# Designing a minibinder against an alpha/beta hydrolase

The target is an alpha/beta hydrolase from the Microgenomates group.

Target sequence: MKQVFIIHGWGGSSEKDWIPWAKRVLVQKGFEVHIPTMPDTDNPVIDKWVGHLAKEIGEIDKDTVLIGHSIGCQTILRYLEGFSTGSRIGKVILIAPWVSLKNLTSEEEPIARPWEETQINFDSLKSKAGSYVAVFSDDDPVVPYEENIKVFKEKLGAQIISKHKMGHFSQDEGITEIPFLLDLIGTSYQ

Starting binder: MLEEKFERKVRKIINGYGIMLGYAYNQLERSIEQFVSNPNLSPEERREKIKKIRRQASRIIELIEEFREEIEEAIEEYEEELEEQ

A model of the two together, with the target as the first chain:
Amino acid sequence: MKQVFIIHGWGGSSEKDWIPWAKRVLVQKGFEVHIPTMPDTDNPVIDKWVGHLAKEIGEIDKDTVLIGHSIGCQTILRYLEGFSTGSRIGKVILIAPWVSLKNLTSEEEPIARPWEETQINFDSLKSKAGSYVAVFSDDDPVVPYEENIKVFKEKLGAQIISKHKMGHFSQDEGITEIPFLLDLIGTSYQ
Amino acid sequence: MLEEKFERKVRKIINGYGIMLGYAYNQLERSIEQFVSNPNLSPEERREKIKKIRRQASRIIELIEEFREEIEEAIEEYEEELEEQ
Repeated sequence: MKQVFIIHGWGGSSEKDWIPWAKRVLVQKGFEVHIPTMPDTDNPVIDKWVGHLAKEIGEIDKDTVLIGHSIGCQTILRYLEGFSTGSRIGKVILIAPWVSLKNLTSEEEPIARPWEETQINFDSLKSKAGSYVAVFSDDDPVVPYEENIKVFKEKLGAQIISKHKMGHFSQDEGITEIPFLLDLIGTSYQ
Repeated sequence: MLEEKFERKVRKIINGYGIMLGYAYNQLERSIEQFVSNPNLSPEERREKIKKIRRQASRIIELIEEFREEIEEAIEEYEEELEEQ
């Protein structure tokens, strides 16, 4: 049985953005889908989100898929840094990942700053999953496109998927389905 | 069985805290490496980095205490359920 965990973004939930659609279609494809509710979603804190994900994820294996949106991507990566063995999962799909942000409000800046300033150990991550895919949109209003693509391509070795006019992949921009996700997942065996 | 339920709960606790401790240790190690590799820190920068290292070490202790508490809670739950049989 292939497990899929979907980690929502800042202010997100299992009922927002493309996540309801993703759950429906992945269940129809035979996946066991888990969407943890992250703690204090409007005020994300690294240790709380990583710790919560660590407690929610039970057994993993090389068929496990992790899918993140925005800050959920950082949560996944930091969770994987915590692996102490040669354990690895099958695939990580990062929707709008980042190490730096732009256009934050004065209220958002202090919340985001620890996530931007606490370095991710990309070298340690390369052995923690079978593959990494990172998806970006060229008009994302909060994720600097070129800068973050360079980091995820060069430091993580992720396959880069570029989209146009999908913003931050959120329902506020009219994005409630991301059919390309199925292509990224559906290459596996039966 | 009560014992199988207990094992599942404890295994989940061990795995979760193993990951949280692994992350915390990696962060502490990186902070120490960054501190010792930079000979040009100002007195204020040095103080800030040492303060961060202290907080990170304290966080590891907090995680160990939380782990112990969750194990104790799992044991108490098992003992209560055993007495109800």

All structures here are computer models, and every effect on binding is predicted from them rather than measured.

## 1. I19L and G22Q

How does predicted binding shift, if at all, with I19L and G22Q in the binder? It falls sharply, and no reliable pose emerges. In the parent, the best design so far, I19 on helix 1 rests against target A54, Y79, G82 and F83, while G22 grazes target G82. Reshaping one side chain or adding the other may spoil a close fit.

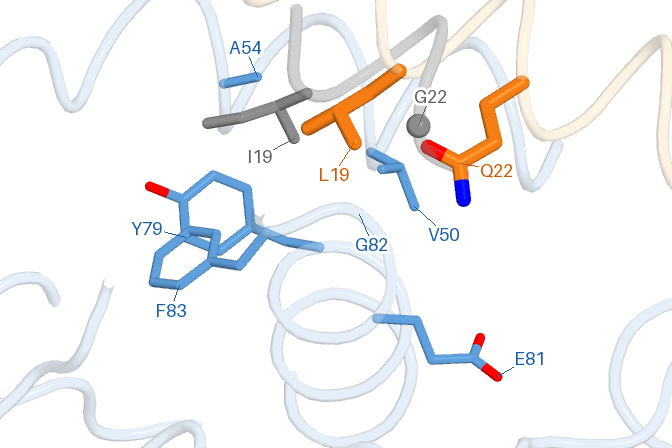
I19L and G22Q near target A54, Y79, G82 and F83, with old side chains gray, new ones orange and target residues blue. Throughout, dashed lines are the polar contacts of just the one model drawn; the discussion ignores those that don't recur across predictions.

## 2. R30N

What does R30N do to predicted affinity? It has no discernible effect, so the parent stays. R30 hydrogen-bonds to the target's Q119 backbone and lies against Q119 and N121. The shorter asparagine only brushes Q119, while binder N15 gains a hydrogen bond to the target's G58 backbone. The arginine's contacts seem dispensable, or else compensated.

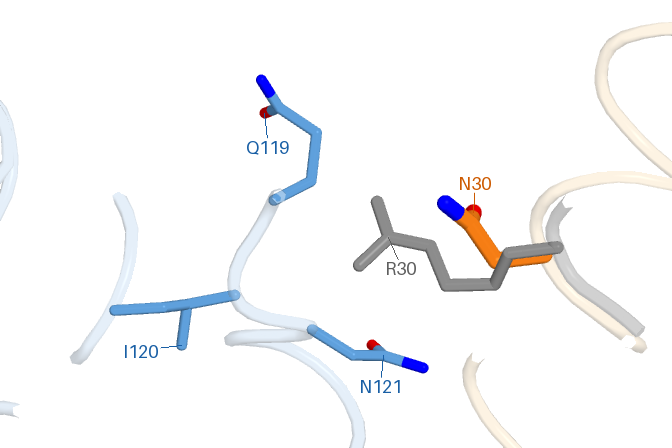
R30N beside target Q119, I120 and N121.

## 3. I19A and Y23K

Is predicted binding preserved, improved or reduced following I19A and Y23K? It is greatly reduced, with no dependable pose. Y23, a helical turn beyond I19, packs against target I46, R78 and E81 and hydrogen-bonds to R78. Alanine removes much of the greasy bulk at 19, and lysine trades a ring for positive charge near that arginine. Either could be costly.

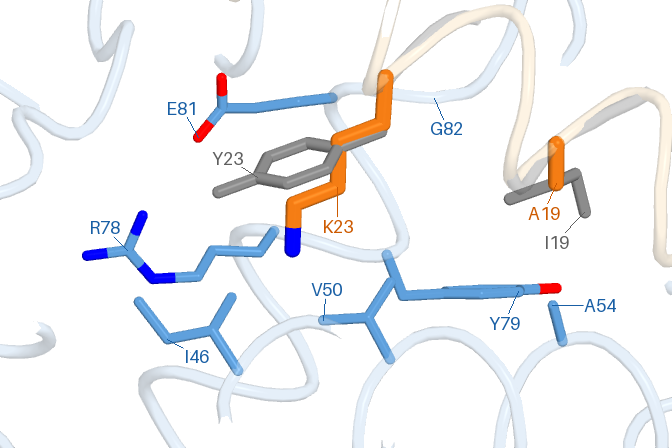
I19A and Y23K, laid onto the parent's pose, near target I46, A54, R78 and Y79.

## 4. Y23N and R59F

Which way does modelled binding move with Y23N and R59F? It moves far downward, and the binder's placement becomes uncertain. Asparagine is probably too small to cover the tyrosine's patch. On helix 2, phenylalanine cannot keep R59's salt bridge to target D47.

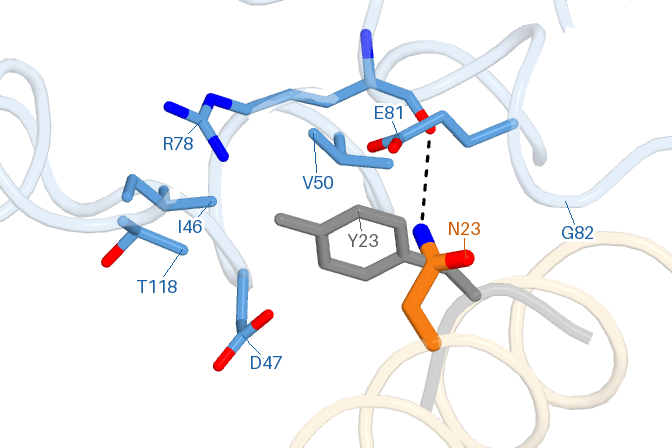
Y23N near target I46, R78 and E81.

## 5. K12N and G22K

How do K12N and G22K affect computed affinity? It decreases. Position 12 swaps faint contact with target K55 and E56 for faint contact with G58. K22 now packs against target G82, which glycine only skimmed. The contacts do not explain the decline.

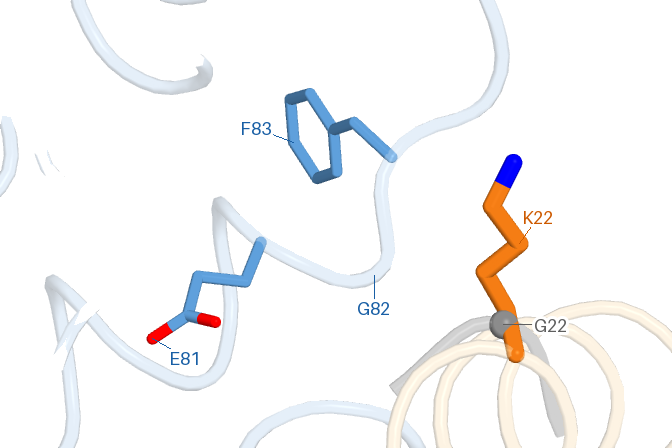
G22K beside target E81, G82 and F83.

## 6. G16I and N26Y

Does predicted binding hold, rise or fall after G16I and N26Y? It falls steeply, leaving no trustworthy pose. G16 just reaches target A54, where a branched side chain may lack room. Tyrosine at 26 also removes the amide that hydrogen-bonds to the target's E81 backbone.

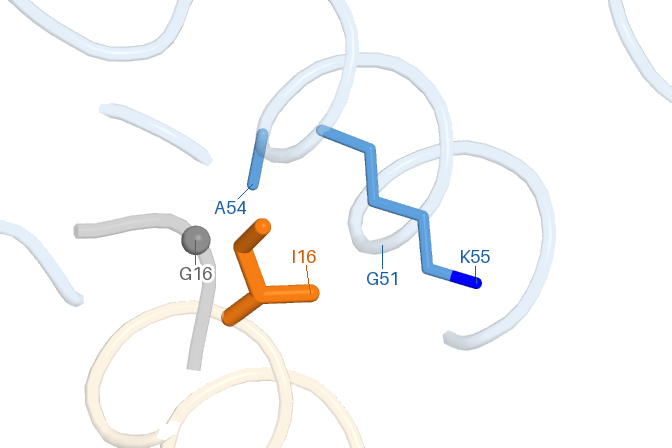
G16I near target G51, A54 and K55.

## 7. G16I, M20Y, Y23E and N26H

Is there a predicted shift with G16I, M20Y, Y23E and N26H? There is a large one downward, and the model finds no convincing pose. Flexible M20, lying against target G51 and K55, becomes a rigid ring, and aromatic Y23 becomes a smaller acid. With positions 16 and 26 also altered, no single cause stands out.

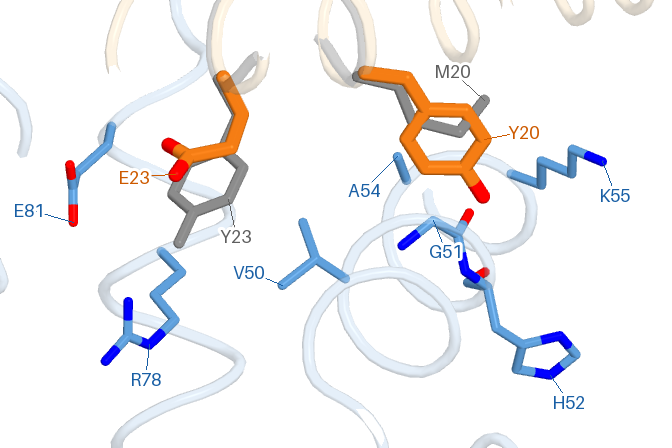
Y23E and M20Y, laid onto the parent's pose, near target G51, K55, R78 and E81.

## 8. M1S and E70D

What is the expected effect of M1S and E70D on affinity? It stays about level, and the parent is kept. Position 1 makes no lasting target contact either way. On helix 2, the shorter D70 retains the negative charge and the salt bridge to target K55. Binder K12 also settles against target G58, without evident benefit.

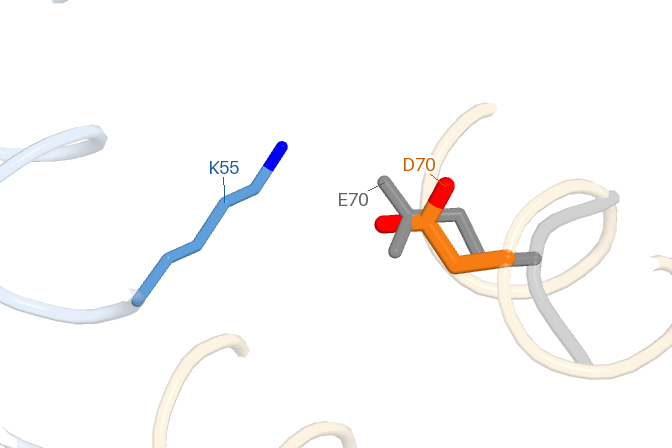
E70D beside target K55.

## 9. Y23I

Is modelled binding maintained, strengthened or weakened by Y23I? It is weakened. Isoleucine packs on target G82, giving up the tyrosine's contacts with I46, R78 and E81, including the hydrogen bond. Binder R59 also loses its salt bridge to target D47. This lone replacement suggests that hydrophobicity is not enough here: the ring's reach and its hydroxyl probably matter.

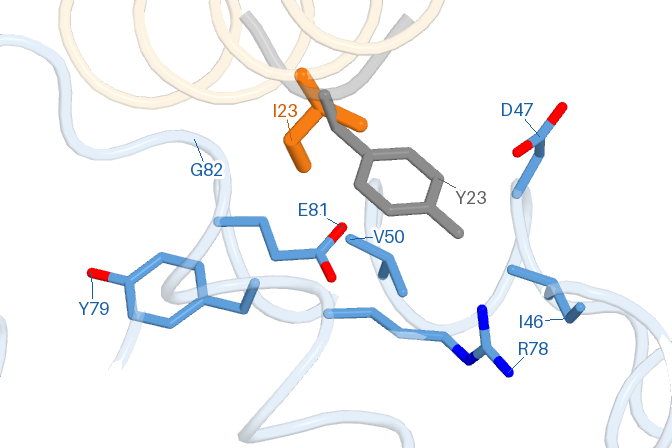
Y23I among target I46, R78, E81 and G82.

## 10. I19M, Q27L, R30N and R59Q

Where do I19M, Q27L, R30N and R59Q take predicted binding? They take it far lower, with no credible pose. Methionine puts a longer, unbranched chain at 19, and glutamine removes the charge that pairs with target D47. Q27 had only light contact with target E81, T118 and Q119. R30N was tolerated alone, so suspicion falls on the others or the combination.

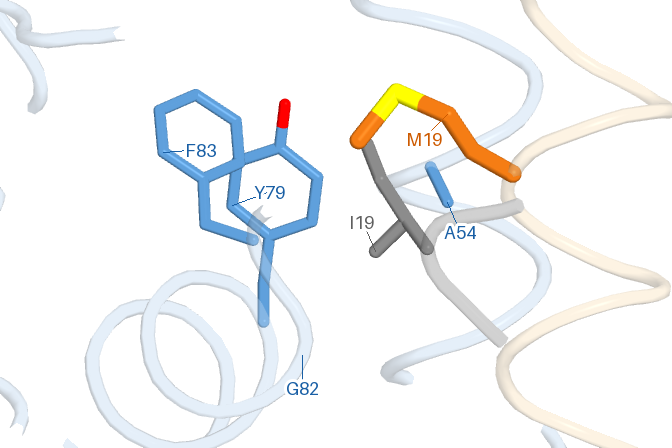
I19M near target A54, Y79, G82 and F83.

## 11. K12F, I19Q, Y23L and R30Y

How does computed affinity respond to K12F, I19Q, Y23L and R30Y? It drops heavily, and the pose is unresolved. Glutamine brings a polar amide to the largely nonpolar site of I19, and leucine cannot reproduce Y23's hydrogen bond to target R78. Both are plausible causes, though the new rings at 12 and 30 may contribute.

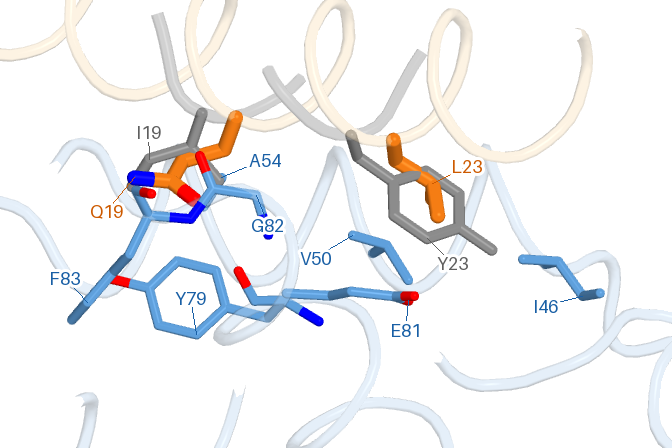
I19Q and Y23L near target I46, A54, Y79 and F83.

## 12. G16A and G22N

Is predicted binding unchanged, better or worse with G16A and G22N? It is better, and this variant becomes the parent. Where the glycines scarcely reached the target, A16 packs against its A54 and K55, and N22 lies against its G82 and hydrogen-bonds to that backbone. Binder I19 also reaches target I60. Modest side chains seem to fill the gaps, and replacing glycine generally steadies a helix, but the two effects cannot be separated.

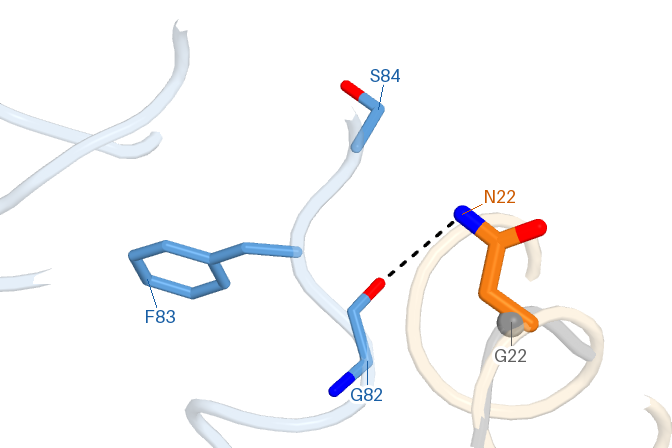
G22N beside target G82, F83 and S84.

## 13. N15A

How does expected binding shift with N15A? It shifts upward, and the replacement is carried forward. Both asparagine and alanine pack against target E59, so the contacts offer no explanation. Alanine's stronger preference for helices may help.

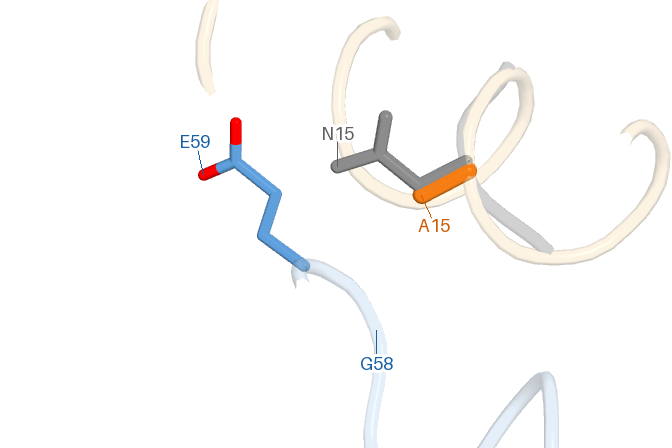
N15A beside target G58 and E59.

## 14. I19V, E48R, R59Y and E72D

What happens to predicted affinity with I19V, E48R, R59Y and E72D? It increases, and all four enter the parent. Valine keeps isoleucine's branching near the backbone and its contacts with target A54, Y79, G82 and F83, though it loses I60. Binder M20 gains contact with target A54. Y59 packs against target D47 in place of the salt bridge, while positions 48 and 72 have no steady target contact. No one replacement can claim the gain.

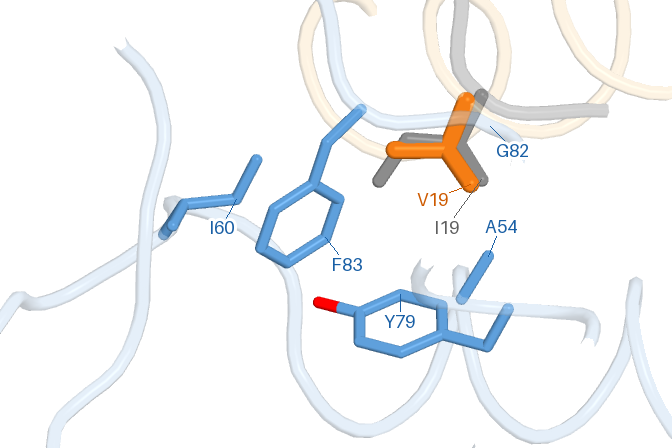
I19V among target A54, I60, Y79, G82 and F83.

## 15. A15H and N22Q

Is computed binding preserved, improved or reduced by A15H and N22Q? It is much reduced, so the parent stands. H15 trades contact with target E59 for a hydrogen bond to Y79 and packing on F83. Q22 still touches target G82 but loses the backbone hydrogen bond. Binder R11 and M20 also lose contact with target E59 and A54, respectively. The larger side chains may push the helix out of its close fit.

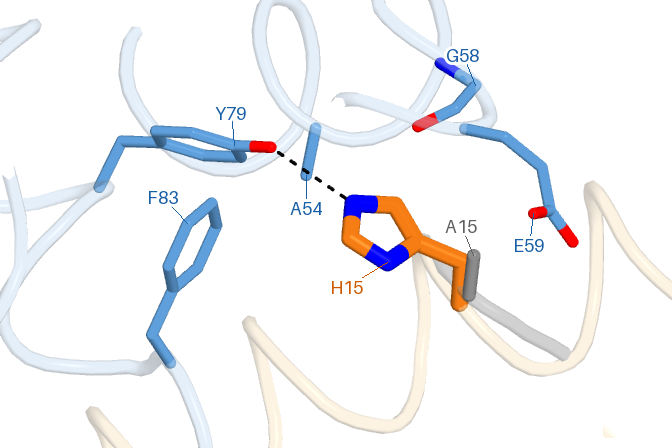
A15H near target E59, Y79 and F83.

## What the predictions favor

The best design comes from step 14 and carries N15A, G16A, I19V, G22N, E48R, R59Y and E72D. Its interface is modelled with confidence, and its predicted binding is far better than the starting binder's.

Final binder: MLEEKFERKVRKIIAAYGVMLNYAYNQLERSIEQFVSNPNLSPEERRRKIKKIRRQASYIIELIEEFREEIDEAIEEYEEELEEQ

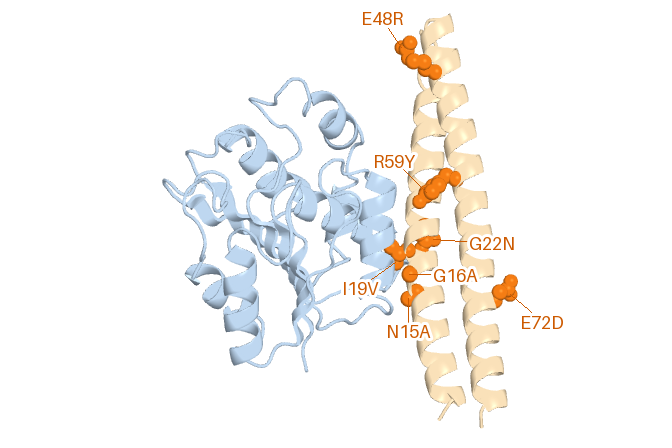
The final complex, with the target pale blue, the binder pale orange and side chains that differ from the start as orange spheres.

Binder helix 1 carries most of the interface. The predictions favor valine or isoleucine at 19, against target A54, Y79, G82 and F83, and tyrosine at 23, against target I46, R78 and E81. Around these, they favor alanine at 15 and 16, and asparagine at 22 and 26 for hydrogen bonds to the target backbone. Binder Y17 and M20 remain against target K55, and R11 against target E59.

The edges appear more forgiving: position 30 tolerates asparagine, 70 accepts either acid, and 59 can face target D47 with arginine or tyrosine.

The predictions argue against replacing Y23, against leucine, alanine, methionine or glutamine at 19, against bulk at 15 or 16, and against long side chains at 22. Of these warnings, only Y23I is tested alone; the rest are inferred from combined replacements.